The target is a HicA family toxin from a type II toxin-antitoxin system of Planctomycetia: MASKTTNRLLRGLLLSLGFKKQAVVDNNYRVFRHAESDCVAILPDNRDDHPARQADIAGLRDYLHQTGHLSEEEFDTYLRDGILPAA

The starting binder is an antibody Fv: VH: DVKLVESGGGLVKLGGSLKLSCAASGFTLRYIEMSWVRQTPEKRLELVATIDGFYSFTYHPDTMKGRFTISRDNAKNTLYLQMSSLKSEDTALYYCARRDNRKGSYLEYWGQGTTLTVSS VL: DVVMTQTPLSLPVSLGDPASISCRSSQSLLDDDGKNTLHWYLQKPGQSPKLLIYKVSKRASGVPDKFSGSGSGTDFTLKISRVEAEDQGVYFCSQYVLFHYTFGGGTKLEIK

Modelled complex:
Amino acid sequence: MASKTTNRLLRGLLLSLGFKKQAVVDNNYRVFRHAESDCVAILPDNRDDHPARQADIAGLRDYLHQTGHLSEEEFDTYLRDGILPAA
Amino acid sequence: DVKLVESGGGLVKLGGSLKLSCAASGFTLRYIEMSWVRQTPEKRLELVATIDGFYSFTYHPDTMKGRFTISRDNAKNTLYLQMSSLKSEDTALYYCARRDNRKGSYLEYWGQGTTLTVSS
Amino acid sequence: DVVMTQTPLSLPVSLGDPASISCRSSQSLLDDDGKNTLHWYLQKPGQSPKLLIYKVSKRASGVPDKFSGSGSGTDFTLKISRVEAEDQGVYFCSQYVLFHYTFGGGTKLEIK
């Protein structure tokens, strides 16, 4: 099996992009606020070491692209290699 | 180009219901925070509701709770506002709006609005 | 909710004169990062609101430097150094916290 994208990896991406964890708005979700813009990303409160759902991966990929925080290519590189482009 | 077009406004009786639509183009509505903001005849701006980008959680002022429901249809790239138990104070121009996501927490894109008039 | 109070509500100004608009919030807008989430919009007659100033003092793209914003915490000011006819409209301050926007009552600026 190829490597699996975990929930920890998705959360780590948001933190690396300048999002900060907020108090949980709902006990099933984690809320992240982007410090510069105050925009908010929400991920399910699933276990860190579990595989991320494909819908969450696709959703975050689209969100980051549409909001201009990360290109689709950069997202895919991060999931594969753990590498972000210089800011 | 980002474009937002509201529709569905009109004249409605006191206590009635109406559903507003906002067609989005130039971006994928799914995963994007969107809001309905109304402008009263006195020109005051009031948030009606916000829907988050991921799981369709809705947020609204206490005065709007229970009467208004924001929703979206991702297949149609369309935002909705379902309104019920309408009161005369709900008479307003209703805007669909999208926030900026890079520089600040302000509403960057606004439609031209659709007018709701609630008659007594 | 954070209440935003704007003064004055009506601001008649002679052409070429300066103008000043005050906005006060019921709670401090200073976040944990030392930033204030206070923005200003201008709505010209017949148009939708358009961003003028963001994060207290930063001018939106295309906004001339005659517009300046200042303040911190709960008290904020928008200044226009020389009012022209194209500056007429309704000015709004606003704030944002976790999906919730609140707006000041608006200030109608008119050339008298």

Residues are numbered sequentially along each chain, not by an antibody scheme. On the target, the site comprises a hydrophobic strand surface (Y29, V40, I42), a neighbouring helix (D56 to T67) and an acidic turn (E36, S37, D38). Aromatic residues of CDR-H2 and CDR-L3 cover the strands, CDR-H1 lies against the helix, and CDR-H3 and light-chain lysines meet the turn. All structures and outcomes are computed rather than measured, with each substitution's effect inferred from the predicted interface. Each design is built on and compared with the current lead, initially the starting Fv.

The first design combines heavy-chain R102→T and S105→K with light-chain D31→R. Heavy-chain R102 rests against target G68, heavy-chain S105 touches target D38 and shares a backbone hydrogen bond with target S37, and light-chain D31 sits near the like-charged target D38. With these substitutions, predicted binding weakens sharply. No reliable pose emerges, so the loss cannot be traced to a particular contact.

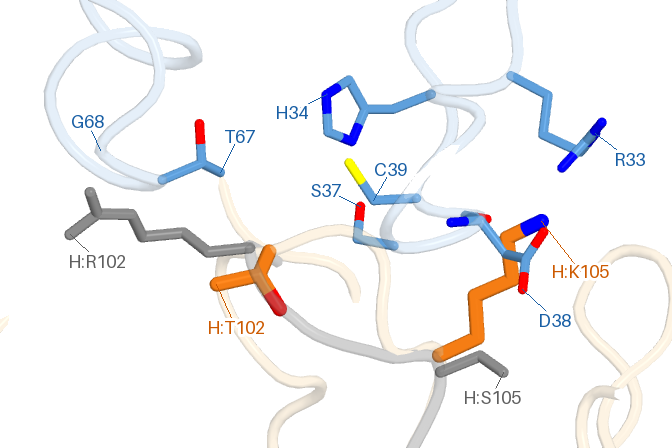
Heavy-chain S105→K and R102→T are overlaid on the earlier pose near target S37, D38 and G68, with old side chains gray, new ones orange and target residues blue. Throughout, dashed lines are the polar contacts of just the one model drawn; the text goes by what most predictions agree on, which may be fewer bonds.

Heavy-chain K103→G removes a CDR-H3 side chain that only grazes target E36 and S37. The variant's predicted affinity for the target decreases greatly, and its placement becomes uncertain. Glycine may loosen the loop, or the lysine's charge may matter near the acidic turn even without close contact.

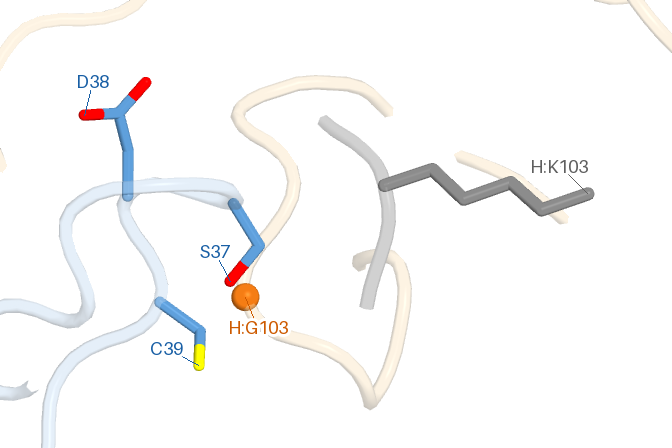
Heavy-chain K103→G is overlaid on the earlier pose beside target S37, D38 and C39.

The next design carries heavy-chain Y31→G, S56→N and R102→K. The tyrosine lies against target G59, D62 and Y63, the serine has no consistent contact, and the arginine touches target G68. These substitutions give what is likely a better binder than the current lead, by prediction, and the design takes its place. The glycine and lysine only brush the target, and the asparagine makes no stable contact. Heavy-chain T28 and R30 gain backbone hydrogen bonds to target Q66 and light-chain Y96 reaches target V40, while heavy-chain N101 loses its backbone hydrogen bonds to target S37 and H69. Removing the ring may let CDR-H1 settle against the helix, but no substitution can be credited alone.

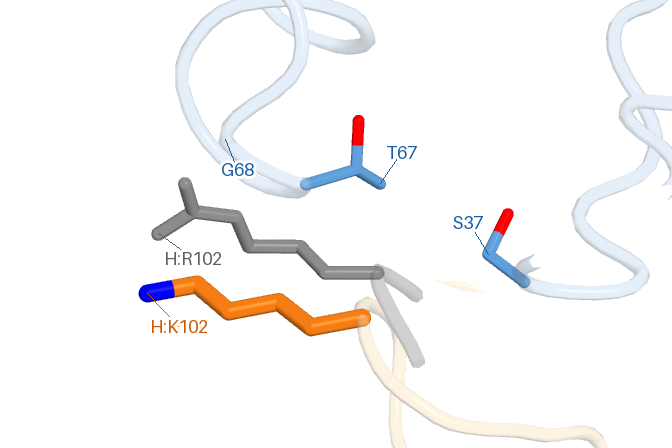
Heavy-chain R102→K is shown with target S37, T67 and G68.

Heavy-chain R30→S, Y55→G and R99→K alter all three heavy-chain CDRs. Heavy-chain R30 forms a salt bridge with target D62, heavy-chain Y55 covers target Y29, I42 and P44 and hydrogen-bonds to D56, and heavy-chain R99 bonds to the backbone of target S37 and D38. Computed affinity following these substitutions turns out far lower. The complex has no dependable pose, plausibly because several anchors are disturbed at once.

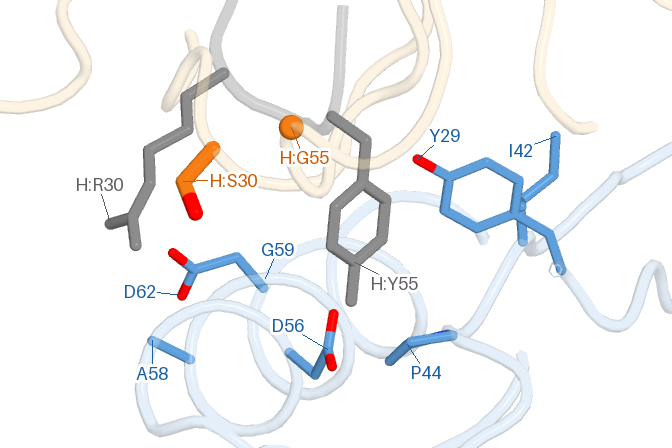
Heavy-chain R30→S and Y55→G are shown with target Y29, I42, D56 and D62.

Light-chain V97→D changes a CDR-L3 residue with no persistent target contact. Under this substitution, modelled affinity goes down. The aspartate also stays off the target, but light-chain Y96 loses target V40, and heavy-chain F54 shifts from target A55 and G59 to A41, I42 and L60. The effect appears indirect, perhaps through a charge that unsettles the loop.

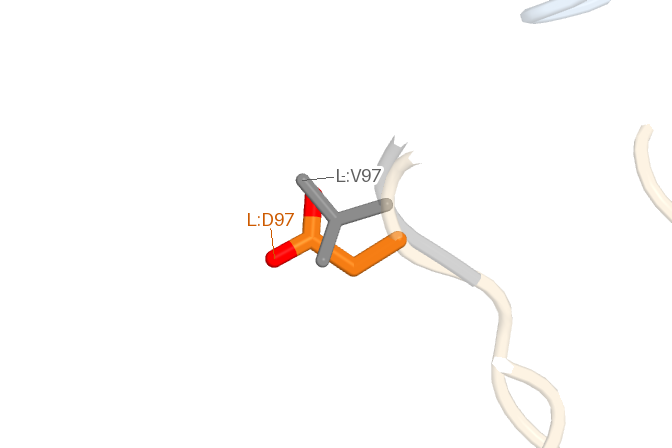
Light-chain V97→D is shown with no target residue close enough to draw.

Heavy-chain R99→D and N101→H are combined with light-chain Y96→R. In the current lead, the arginine bonds to the backbone of target S37 and D38, the asparagine touches target C39 and T67, and the tyrosine meets target V40. Judged against that lead, the set confers greatly diminished predicted binding. The pose is unresolved, although an aspartate could not donate the arginine's hydrogen bonds and would probably be repelled by the acidic turn.

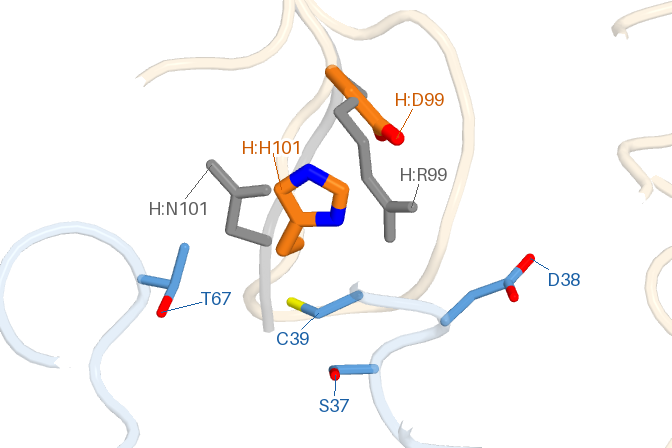
Heavy-chain N101→H and R99→D are shown with target S37, D38, C39 and T67.

Heavy-chain F57→L replaces a CDR-H2 ring that contacts target V25, Y29 and I42. With leucine here, predicted binding weakens. The new side chain keeps target Y29 and I42 but no longer reaches V25, suggesting that the broader ring covers this hydrophobic patch better.

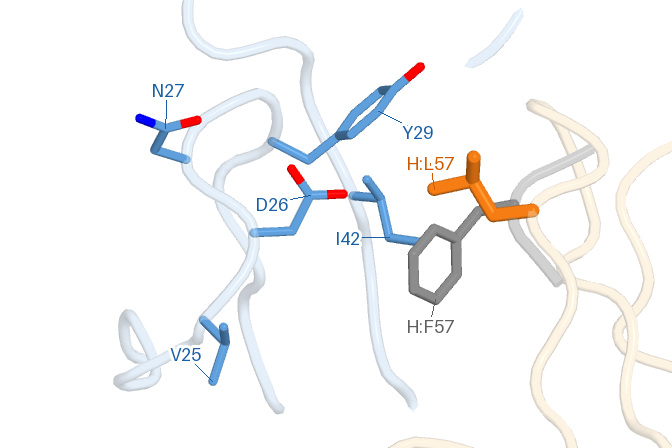
Heavy-chain F57→L is shown with target V25, Y29 and I42.

Light-chain L98→W enlarges a CDR-L3 residue that sits against target Q22 and V40. The variant's computed affinity decreases. Tryptophan retains those neighbours and adds target V31 and R33, so the contacts do not explain the result. Touching more of the target need not mean a better fit.

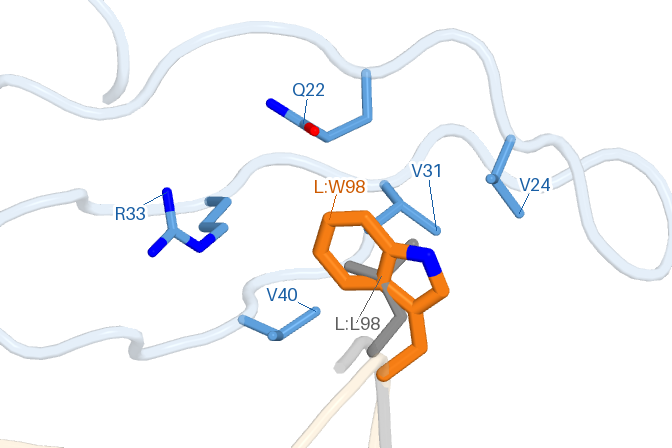
Light-chain L98→W is shown with target Q22, V31, R33 and V40.

Heavy-chain K102→L exchanges a CDR-H3 lysine that skims target E36, S37 and T67. Leucine in this position is predicted to make a poorer binder than the current lead. It settles against target G68, but that contact may not repay the loss of a positive, readily solvated side chain near the acidic turn.

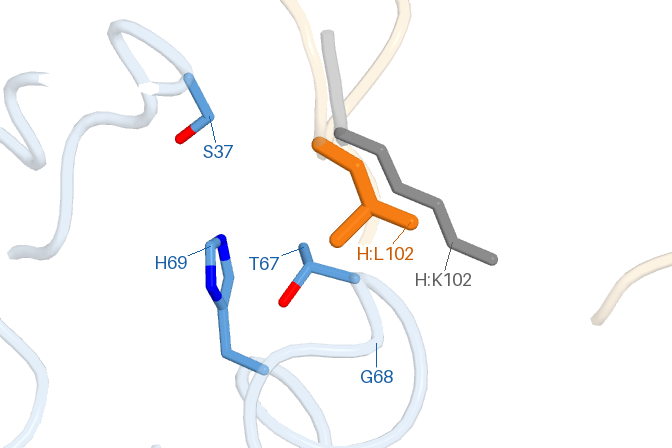
Heavy-chain K102→L is shown with target S37, T67, G68 and H69.

Light-chain Y96→K replaces the CDR-L3 ring resting on target V40. Predicted affinity following the substitution turns out much lower. The lysine leaves target V40 and scarcely reaches D38. Contacts also shift across the heavy chain, whose T28 loses its hydrogen bond to target Q66 and whose N101 parts from target C39. The ring may help seat the whole Fv in a way that a flexible, charged side chain cannot.

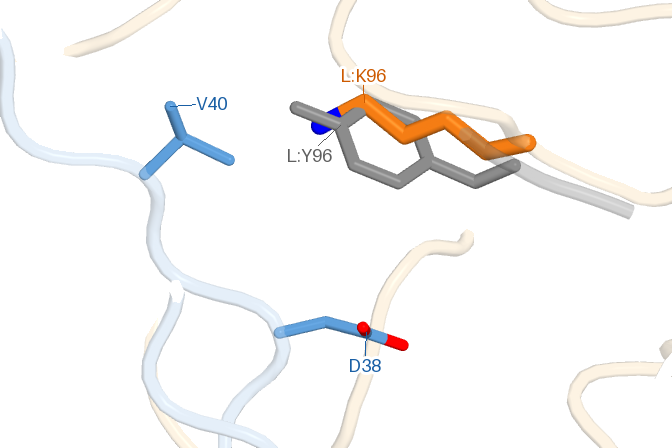
Light-chain Y96→K is shown with target D38 and V40.

Heavy-chain F54→Q replaces the CDR-H2 ring resting on target A55 and G59. Under this substitution, predicted affinity goes up substantially, and the design becomes the current lead. Glutamine fits against target A41, I42 and Y63 and hydrogen-bonds to the I42 backbone, while heavy-chain Y55 gives up target P44. The amide probably satisfies an available backbone group on the strand, which phenylalanine cannot do.

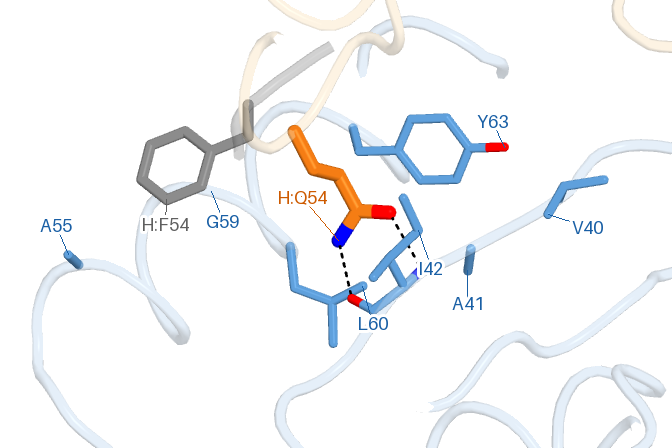
Heavy-chain F54→Q is shown with target A41, I42, A55, G59 and Y63.

Another design brings together heavy-chain D52→I, N101→F and S105→H. The aspartate touches target I42, the asparagine meets target C39 and T67, and the serine hydrogen-bonds to target D38. Judged against the current lead, the combination confers much weaker modelled binding. Isoleucine adds target V40 and histidine keeps the hydrogen bond, but phenylalanine loses target C39, and heavy-chain Q54 no longer nestles against target I42 and Y63. The added bulk may displace that glutamine, though the individual effects are not separable.

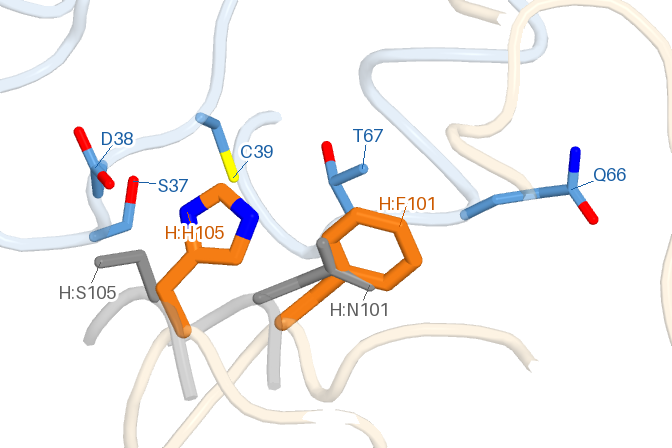
Heavy-chain N101→F and S105→H are shown with target D38, C39 and T67.

Heavy-chain D52→Q and Y55→I accompany light-chain D33→L. Both heavy-chain residues touch target I42, the tyrosine also meets target Y29 and hydrogen-bonds to D56, and light-chain D33 forms a salt bridge with target K20. With these substitutions, expected binding weakens markedly. Much of the packing survives, but the bonds to target D56 and K20 disappear, as does the salt bridge from light-chain K55 to target E36. Nonpolar contact seems a poor replacement for these polar pairings.

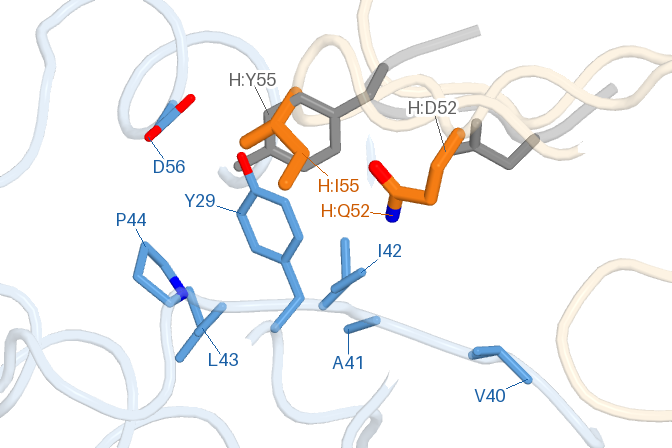
Heavy-chain Y55→I and D52→Q are shown with target Y29, I42 and D56.

Heavy-chain R30→H and S105→T are joined by light-chain T37→S. The arginine pairs with target D62, the serine bonds to target D38, and the light-chain threonine lightly touches target R33 and D38. The variant's predicted affinity decreases steeply, and no trustworthy pose remains. A shorter, mostly neutral histidine is unlikely to preserve the salt bridge, but the other substitutions may also contribute.

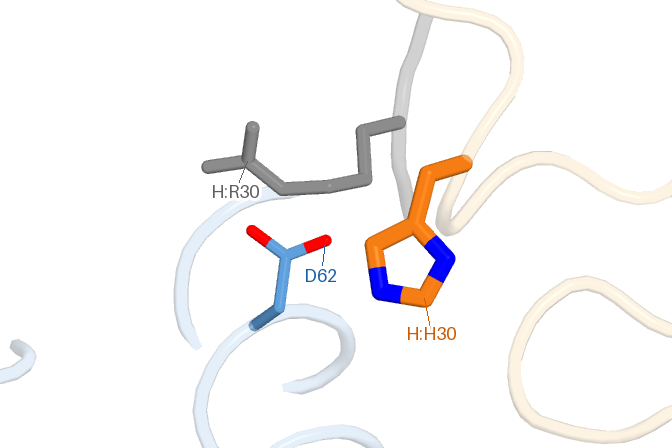
Heavy-chain R30→H is shown with target D62.

Light-chain Y96→L changes a ring that now contacts both target D38 and V40. Leucine here likely makes a poorer binder than the current lead, according to the prediction. It holds no lasting contact with the target. Taken with the lysine variant, this suggests that the position needs tyrosine's shape and reach, which neither positive charge nor hydrophobicity alone supplies.

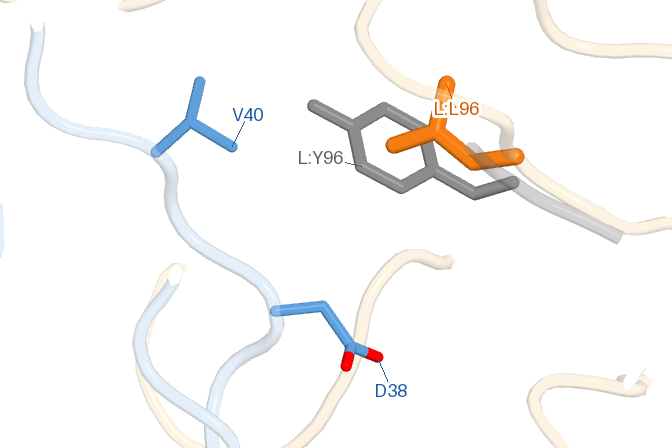
Light-chain Y96→L is shown with target D38 and V40.

The best design overall carries heavy-chain Y31→G, F54→Q, S56→N and R102→K, has a confidently modelled interface, and is predicted to bind far better than the starting Fv: VH: DVKLVESGGGLVKLGGSLKLSCAASGFTLRGIEMSWVRQTPEKRLELVATIDGQYNFTYHPDTMKGRFTISRDNAKNTLYLQMSSLKSEDTALYYCARRDNKKGSYLEYWGQGTTLTVSS VL: DVVMTQTPLSLPVSLGDPASISCRSSQSLLDDDGKNTLHWYLQKPGQSPKLLIYKVSKRASGVPDKFSGSGSGTDFTLKISRVEAEDQGVYFCSQYVLFHYTFGGGTKLEIK

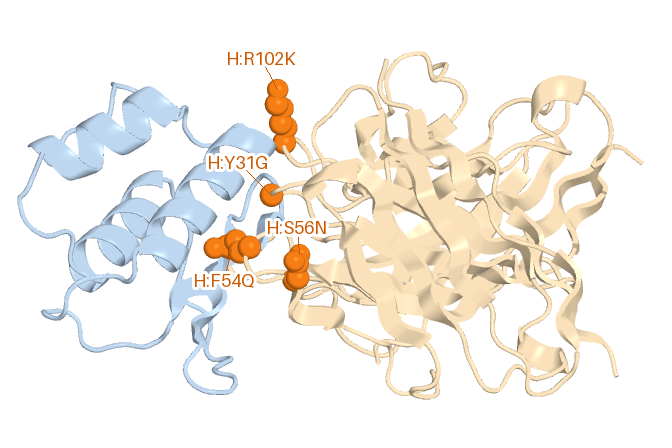
The final complex is shown with the target pale blue, the binder pale orange and the side chains that differ from the start as orange spheres.

The predictions favor a binder that covers the target's hydrophobic strands with aromatic rings while hydrogen-bonding to their backbone. The clearest single gain is glutamine at heavy-chain 54, directed at the backbone of target I42. Single substitutions also support phenylalanine at heavy-chain 57, tyrosine at light-chain 96, and lysines at heavy-chain 102 and 103 near the acidic turn. Light-chain L98 and F99 complete the cover over target V40 and I42.

Around this core, the favored design pairs heavy-chain R30 with target D62, heavy-chain Y55 with target D56, heavy-chain R99 and S105 with the target turn, and light-chain D33 with target K20. Support for these, and for glycine at heavy-chain 31, comes only from combined substitutions, while the salt bridges from light-chain K35 and K55 to target E36 are not tested directly. The predictions disfavor glycine at heavy-chain 103, aspartate at light-chain 97, tryptophan at light-chain 98, and designs that replace several polar anchors at once.